# Editing an antibody Fv against the phosphatase YwlE

The target is YwlE, a bacterial low molecular weight protein-tyrosine-phosphatase.

Target sequence: MNFLFICSKNQWRSPTAERIFGSHIGIHTRSAGTSRNARHSVNHADIEWADLIFVMEHKHKKHLAQYFGNLLSTKTVIVLDISDDYGYMDDELIEILTLSVSPYLPSLEPTT

The site is a mostly helical surface where acidic side chains lie beside hydrophobic ones. The binder is an antibody Fv with chains VH and VL.

Starting design: VH: EVTLKESGPALVKPTQTLTLTCTFSGFPFDKYGEAVGWIRQPPGKALEWLANIRAKDKKNYNPSLKNRLTISKDTSKNQVVLTMTNMDPVDTATYYCARHLLIEGMVWGQGTMVTVSS VL: DIQMTQSPSSLSASVGDRVTITCLASEDVKILLAWYQQKPGKAPKLLIYAISYLQSGVPSRFSGSGSGTDYTLTISSLQPEDFATYYCQQHRRGQWTFGGGTKVEIK

Predicted starting complex, target first:
Amino acid sequence: MNFLFICSKNQWRSPTAERIFGSHIGIHTRSAGTSRNARHSVNHADIEWADLIFVMEHKHKKHLAQYFGNLLSTKTVIVLDISDDYGYMDDELIEILTLSVSPYLPSLEPTT
Amino acid sequence: EVTLKESGPALVKPTQTLTLTCTFSGFPFDKYGEAVGWIRQPPGKALEWLANIRAKDKKNYNPSLKNRLTISKDTSKNQVVLTMTNMDPVDTATYYCARHLLIEGMVWGQGTMVTVSS
Amino acid sequence: DIQMTQSPSSLSASVGDRVTITCLASEDVKILLAWYQQKPGKAPKLLIYAISYLQSGVPSRFSGSGSGTDYTLTISSLQPEDFATYYCQQHRRGQWTFGGGTKVEIK
Repeated sequence: MNFLFICSKNQWRSPTAERIFGSHIGIHTRSAGTSRNARHSVNHADIEWADLIFVMEHKHKKHLAQYFGNLLSTKTVIVLDISDDYGYMDDELIEILTLSVSPYLPSLEPTT
Repeated sequence: EVTLKESGPALVKPTQTLTLTCTFSGFPFDKYGEAVGWIRQPPGKALEWLANIRAKDKKNYNPSLKNRLTISKDTSKNQVVLTMTNMDPVDTATYYCARHLLIEGMVWGQGTMVTVSS
Repeated sequence: DIQMTQSPSSLSASVGDRVTITCLASEDVKILLAWYQQKPGKAPKLLIYAISYLQSGVPSRFSGSGSGTDYTLTISSLQPEDFATYYCQQHRRGQWTFGGGTKVEIK
């Protein structure tokens, strides 16, 4: 499954999410920002690639709807409600991301 | 299976330093968000958190007790050590070691009773 | 630091009753709030994490709710095995702050 994480600048919140979930079995991650000055600005290829899109705030969902409306209509967008209070790999940010995203991770069942 | 076992003295005299060791097994103690820490419970009273240390080395202390507490780890021995200075009879409690990994919750040791008395 | 005020300190209820336990935080704890059950002579057991998610193996009669500073644990139909002390716990900024506990007694 392909998870796309979106914040404004792609500096702190979304790169942290990309890193901490990027090694999960069965998951591929990308991160992007809604600002044109972001480290990586979100584009059509990112939206097409994603199976689930995780945005940090409601304003990011609104931005994606405005700029990618037709493409986005086939995608599930999840609002995490994580404010811009955290640096990269902040311990509290990691905890909140882990608790908020874990319900969407594939189950890991042992094989016989 | 995750297990934790507390060890240390059952009796400490007032003013002495308490040293408690938590020996754990069943996890390598290397994950983001993973922490091992200490909680105490005086007889008939509420749980009180003391300190924790993350697998990634960050230490956190109860602010009301911070000047009396030191926490450290030795990953090669699967141990976390708590030191509490200037013990007083009000510090008499059961001391628990616990491992926290977010959605897995907190796995607790059986606890060790520490009595502070002359 | 964040303080947790839990109420009531104790309650008595009959089997089948709905029980509500409340925690107030001194500041927003985000989603970093859990509920624990402790039976006499045993270590606490996790019931609910991230405000409202049931831990694996916990009966569905337990539920959690709240936001910001106000949080609630609800037992929808009290059972005899629910006799215990319940604690809320916040873990924001790495601090494992517990509420004062609520002792639930079965009539």

Numbering runs sequentially along each chain. Binder residues carry a VH or VL label, and unlabelled residues belong to the target. Each round edits the parent, the best design so far. All structures and outcomes here are computed predictions, untested by experiment.

## Round 1: VH Ile103 to Met

Q: What happens when VH Ile103, in CDR-H3, becomes Met?

A: The edit is predicted to strengthen binding, and this variant becomes the parent. Both side chains rest against Ser102, so the contacts do not explain the gain. Unbranched, flexible Met may simply fit more comfortably.

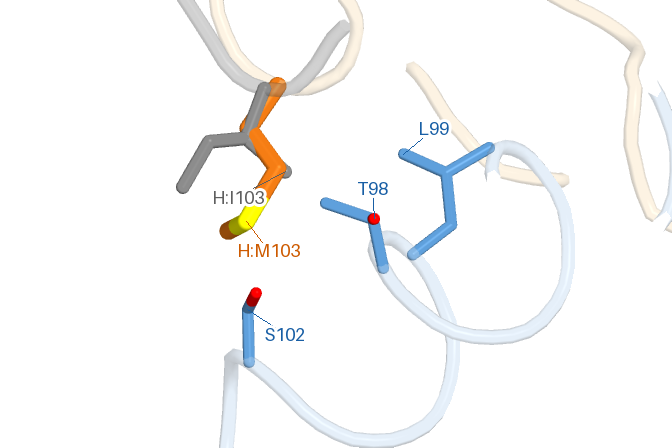
VH Ile103 to Met beside Thr98, Leu99 and Ser102, with the old side chain gray, the new one orange and target residues blue. Only one of the repeated predictions is pictured each time, with dashes for its possible hydrogen bonds; some don't hold up in repeat predictions, and the text doesn't count them.

## Round 2: VL Arg93 to Lys

Q: Does changing VL Arg93 to Lys in CDR-L3 matter?

A: Predicted binding is about the same, and the parent stays. Either residue makes a backbone hydrogen bond with Glu92, an interaction that plausibly depends little on which basic side chain is present.

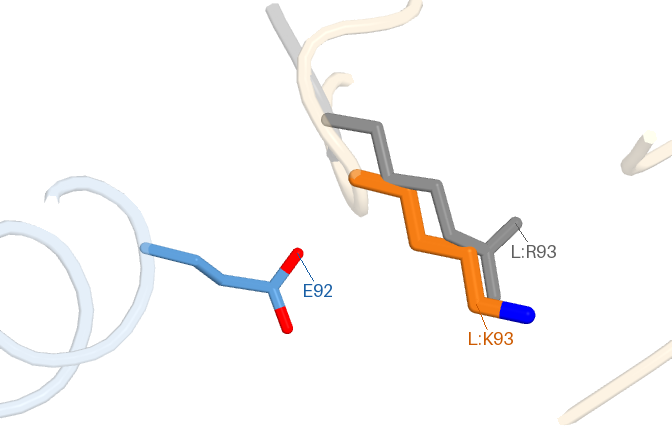
VL Arg93 to Lys beside target Glu92.

## Round 3: VL Lys30 to Phe

Q: What does changing VL Lys30 to Phe do in CDR-L1?

A: The variant is far less likely to bind, by the model, and is dropped. The Lys lies against Ile96, whereas the Phe variant cannot be placed reliably. A rigid, uncharged ring may suit this acidic neighborhood poorly.

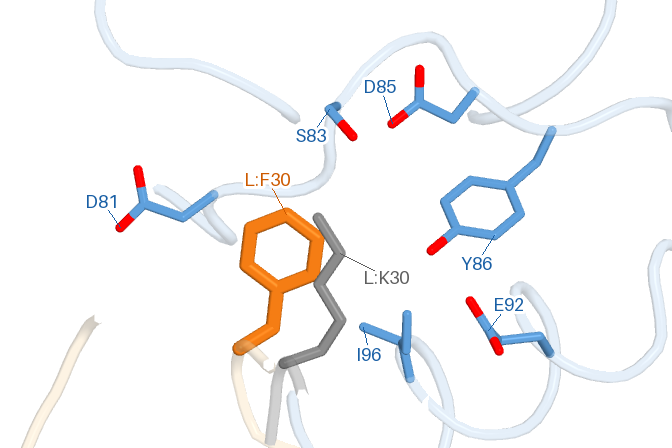
VL Lys30 to Phe with target Asp81, Ser83, Asp85, Tyr86, Glu92 and Ile96.

## Round 4: VH Leu102 to Asn

Q: What if hydrophobic VH Leu102, in CDR-H3, becomes polar Asn?

A: The model sees little difference, so the parent is kept. Leu touches Glu95, Thr98 and Leu99, while Asn retains only Thr98. A hydrogen bond gained between VL His91 and Glu95 may offset the lost packing.

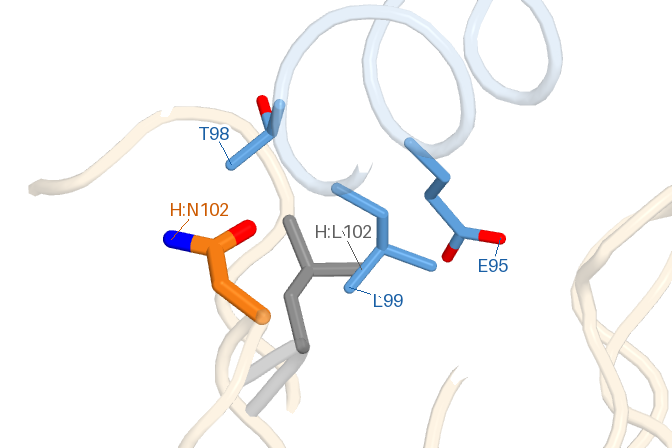
VH Leu102 to Asn near target Glu95, Thr98 and Leu99.

## Round 5: VH Met103 to Gly

Q: How does the design respond when VH Met103 becomes Gly?

A: Predicted binding holds roughly level, and the parent stays. The Ser102 contact disappears, Gly only grazes Leu99, and VL Arg92 loses its packing against Glu92. Added hydrogen bonds may compensate: VH His100 and VL His91 reach Glu95, and VL Tyr53 reaches the Leu99 backbone.

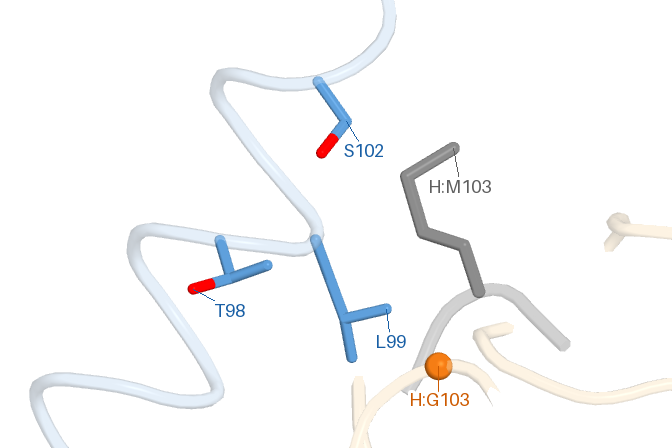
VH Met103 to Gly near target Thr98, Leu99 and Ser102.

## Round 6: VH Met103 to Ser

Q: And if VH Met103 becomes Ser?

A: This edit is predicted to weaken binding and is set aside. Like Gly, Ser gives up Ser102 and hardly reaches Leu99. Here no hydrogen bonds appear elsewhere, which may leave the loss uncompensated.

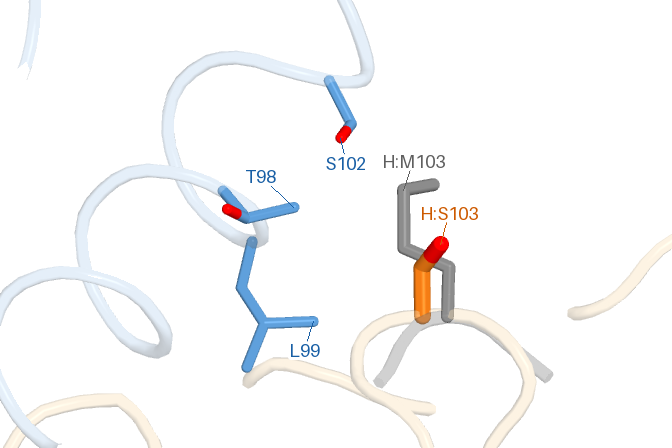
VH Met103 to Ser near target Thr98, Leu99 and Ser102.

## Round 7: VH Tyr32 to Arg

Q: What follows from changing VH Tyr32 to Arg in CDR-H1?

A: The variant is about as likely to bind, by the model, and the parent stands. Tyr sits against Met89 and Ile94. Arg keeps Ile94 and trades Met89 for a salt bridge with Asp91, apparently an even exchange.

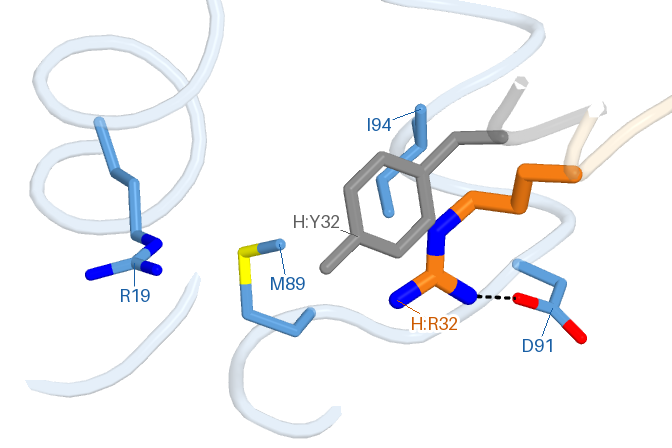
VH Tyr32 to Arg with target Arg19, Met89, Asp91 and Ile94.

## Round 8: VH Gly33 to Ala, VL Leu32 to Arg

Q: What happens when VH Gly33 to Ala, in CDR-H1, accompanies VL Leu32 to Arg, in CDR-L1?

A: The pair is predicted to weaken binding greatly, and neither edit is kept. In the parent, VH Gly33 skims Glu95, while VL Leu32 nestles against Glu92 and Ile96. The variant has no dependable modelled arrangement, so its contacts cannot tell us which edit is responsible.

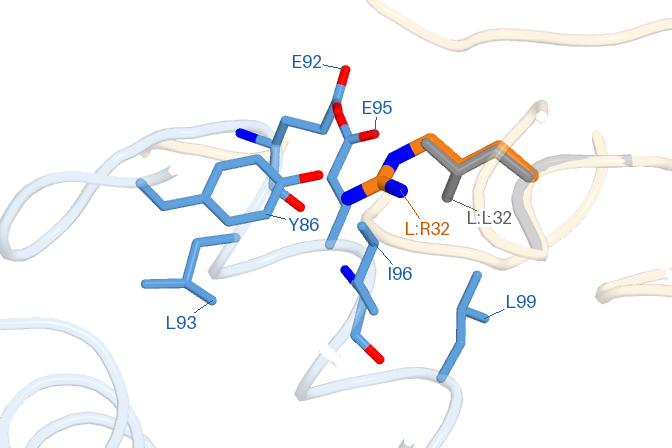
VL Leu32 to Arg, with the variant laid onto the parent's pose, near target Tyr86, Glu92, Leu93, Glu95, Ile96 and Leu99.

## Round 9: VH Gly33 to Ala, VH Leu102 to Ala

Q: What happens when VH Gly33 to Ala accompanies VH Leu102 to Ala?

A: This variant is far more likely to bind, by the model, and becomes the parent. Where Gly only skimmed Glu95, VH Ala33 fits against Asp91, Ile94 and Glu95. VH Ala102 keeps Glu95 and Leu99 but releases Thr98, which VH Met103 picks up. VL His91 also gains a hydrogen bond to Glu95.

Adding a methyl group to one loop while trimming another may seat the helix better, though neither edit can be credited alone. The result also makes VL Leu32 to Arg the likelier problem in round 8.

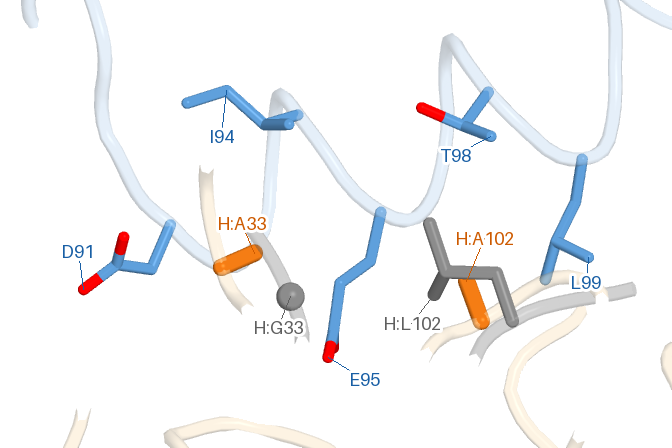
VH Leu102 to Ala and VH Gly33 to Ala with target Asp91, Ile94, Glu95, Thr98 and Leu99.

## Round 10: VH Ala102 to Gly

Q: What comes of trimming VH Ala102 to Gly?

A: Predicted binding weakens sharply, so Ala stays. Packing against Glu95 and Leu99 gives way to glancing contact with Thr98 and Leu99. The binder shifts, VH Ala33 loses Asp91 and Ile94, and VH Met103 loses Thr98. Since Leu, Asn and Ala are all accommodated, this position may need a side chain to steady the loop.

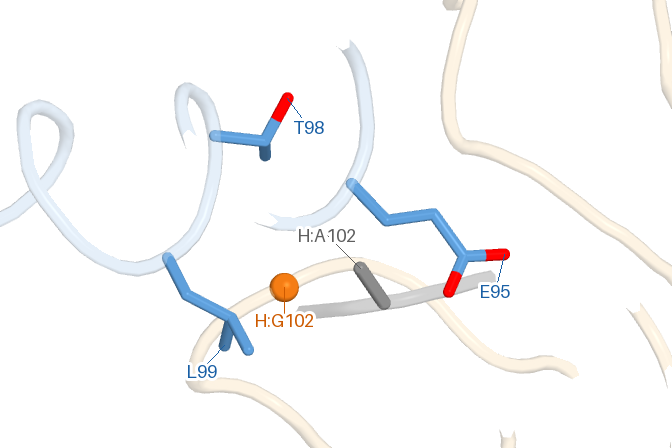
VH Ala102 to Gly near target Glu95, Thr98 and Leu99.

## Round 11: VL Ala50 to Met, VL His91 to Asn

Q: How do VL Ala50 to Met, in CDR-L2, and VL His91 to Asn, in CDR-L3, fare together?

A: By the model, binding becomes much less likely, and the parent is retained. Met still touches Leu99, and Asn still hydrogen-bonds to Glu95. Elsewhere, VH Ala33 leaves Asp91, Ile94 and Glu95 for Thr98, VH Lys58 meets Asp91, and VH His100 bonds to Glu95. This rearrangement suggests poorer seating, which either edit could cause.

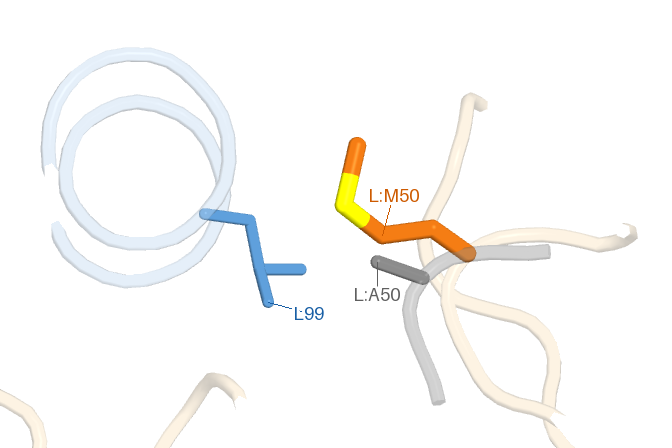
VL Ala50 to Met beside target Leu99.

## Round 12: VL Ile31 to Leu

Q: Does changing VL Ile31 to Leu in CDR-L1 make a difference?

A: Expected binding is essentially unchanged, and the parent stays. Ile contacts Ile96 and Leu99, while Leu contacts Leu99 and Ser100. An aliphatic side chain of the same size seems to serve equally well.

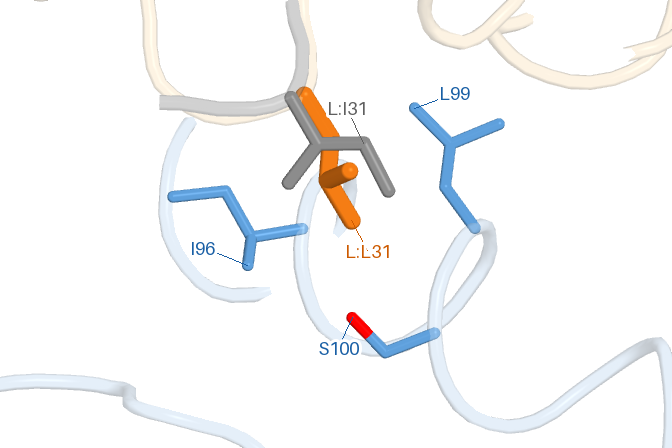
VL Ile31 to Leu near target Ile96, Leu99 and Ser100.

## Round 13: VH Met103 to Gly

Q: What does VH Met103 to Gly do in the current parent?

A: It is predicted to weaken binding and is not kept. Met now spans Thr98, Leu99 and Ser102, whereas Gly merely brushes Leu99. VH Ala102 gains Thr98, but VH Ala33 loses Asp91. Compared with round 5, there is more packing to lose and no added hydrogen bonding, which may explain why the same edit now carries a cost.

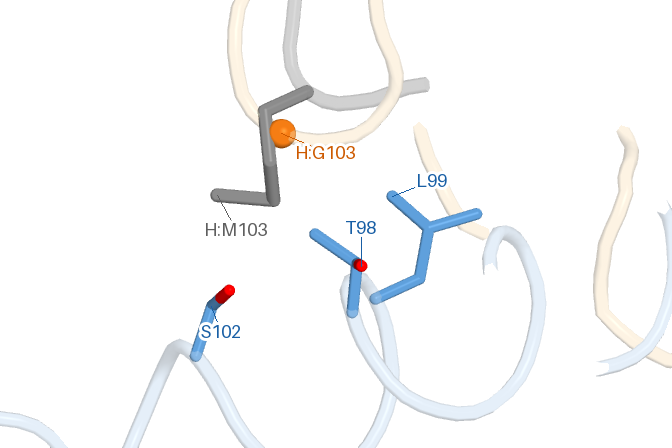
VH Met103 to Gly with target Thr98, Leu99 and Ser102.

## Round 14: VH Glu34 to Met, VH Met103 to Gly

Q: What if VH Glu34 to Met, in CDR-H1, joins VH Met103 to Gly?

A: The variant is far less likely to bind, by the model, and is discarded. The contact changes repeat those of round 13, and neither Glu nor Met at VH position 34 touches the target consistently. The larger drop implicates that added edit, perhaps through loop shape, although the contacts do not explain it.

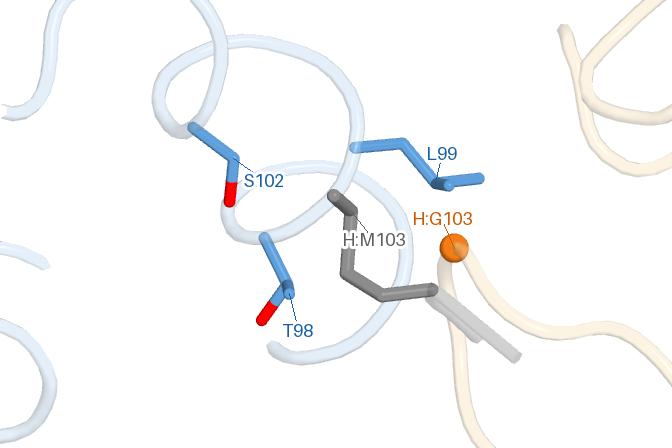
VH Met103 to Gly beside target Thr98, Leu99 and Ser102.

## Round 15: VH Arg54 to Lys, VL Tyr49 to Arg

Q: What results from VH Arg54 to Lys, in CDR-H2, with VL Tyr49 to Arg, in the framework?

A: Together they are predicted to weaken binding greatly, so the parent stays. VH Arg54 lies against Asp91 and forms salt bridges with it and Glu95, whereas Lys pairs with Asp90, Asp91 and Glu92. VL Tyr49 covers Leu99, but its replacement finds no lasting contact.

VH Tyr32 also loses a hydrogen bond to Arg19, and VH Ala33 loses Asp91 and Ile94. The edits cannot be separated, but the new salt bridges apparently do not repay these losses.

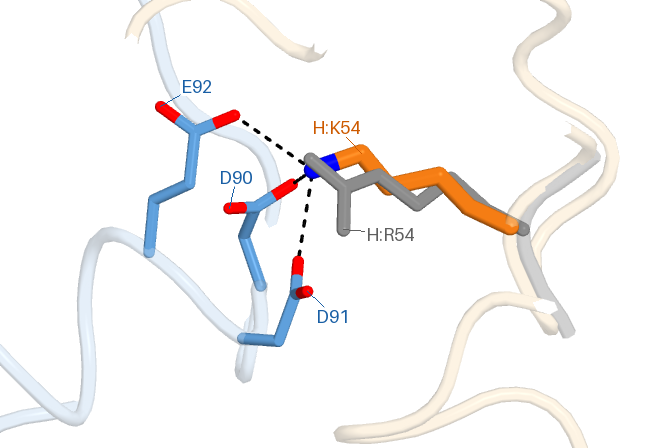
VH Arg54 to Lys, with the parent laid onto the new pose, near target Asp90, Asp91 and Glu92.

## Round 16: VL Ile31 to Tyr

Q: How does the design respond when VL Ile31 becomes Tyr?

A: Modelled binding is much weaker, and Ile remains. Close packing against Ile96 and Leu99 becomes faint contact with Leu80, Ile96, Leu99 and Ser100. Given that Leu is tolerated, the larger, rigid ring probably fits poorly, even though VH Ala102 gains Thr98.

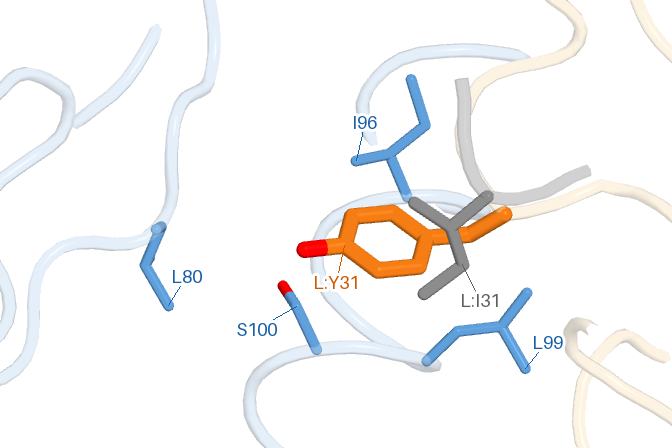
VL Ile31 to Tyr with target Leu80, Ile96, Leu99 and Ser100.

## Round 17: VL Tyr53 to Arg

Q: What does changing VL Tyr53 to Arg do in CDR-L2?

A: The edit is predicted to strengthen binding and is carried forward. Tyr leans on Pro103, whereas Arg hydrogen-bonds to Ser102 and the Leu99 backbone. Its long side chain, tipped with hydrogen-bond donors, plausibly suits these oxygen atoms better.

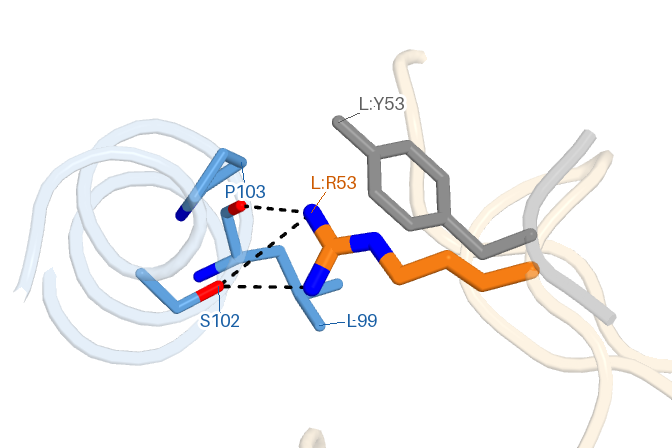
VL Tyr53 to Arg near target Leu99, Ser102 and Pro103.

## The resulting design

The best design overall comes from round 17 and carries VH Gly33 to Ala, VH Leu102 to Ala, VH Ile103 to Met and VL Tyr53 to Arg. By the model, it is far more likely to bind than the start, and its interface is predicted with confidence.

Final design: VH: EVTLKESGPALVKPTQTLTLTCTFSGFPFDKYAEAVGWIRQPPGKALEWLANIRAKDKKNYNPSLKNRLTISKDTSKNQVVLTMTNMDPVDTATYYCARHLAMEGMVWGQGTMVTVSS VL: DIQMTQSPSSLSASVGDRVTITCLASEDVKILLAWYQQKPGKAPKLLIYAISRLQSGVPSRFSGSGSGTDYTLTISSLQPEDFATYYCQQHRRGQWTFGGGTKVEIK

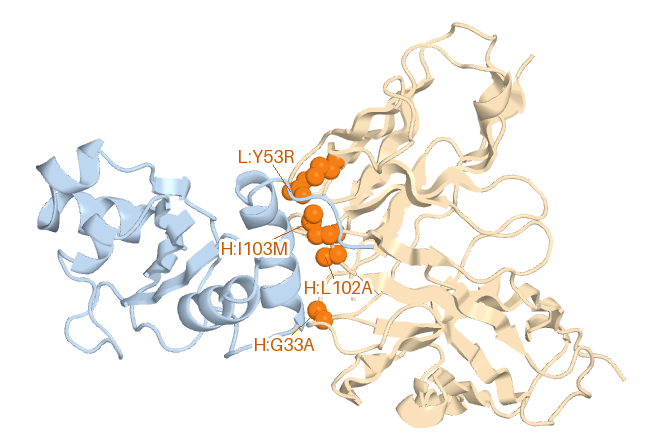
The whole final complex, with the target pale blue, the binder pale orange and side chains that differ from the start as orange spheres.

## What this target wants from a binder

At the acidic end of the site, the predictions favor basic and hydrogen-bonding partners: VH Arg54 for Asp91 and Glu95, VL Arg92 for Glu92, and VL His91 for Glu95. VL position 93 accepts Arg or Lys. VH Tyr32 bonds to Arg19 and covers Ile20, Met89 and Ile94, though Arg does about as well in an earlier parent.

Along the helix, they favor Ala at VH positions 33 and 102 together, with flexible Met at VH position 103. Hydrophobic Ile96 and Leu99 are covered by VL Lys30, VL Leu32, VL Tyr49, VL Ala50 and Ile or Leu at VL position 31. Farther along, VL Arg53 supplies hydrogen bonds to Ser102 and the Leu99 backbone.

The predictions disfavor Phe at VL position 30, Tyr at VL position 31, Gly at VH position 102 and, usually, very small residues at VH position 103. Paired edits also suggest caution with Arg at VL position 32 and with replacing VH Glu34. Overall, they favor preserving the close fit along the helix, and adding positive charge is no guarantee of a gain, even at this acidic site.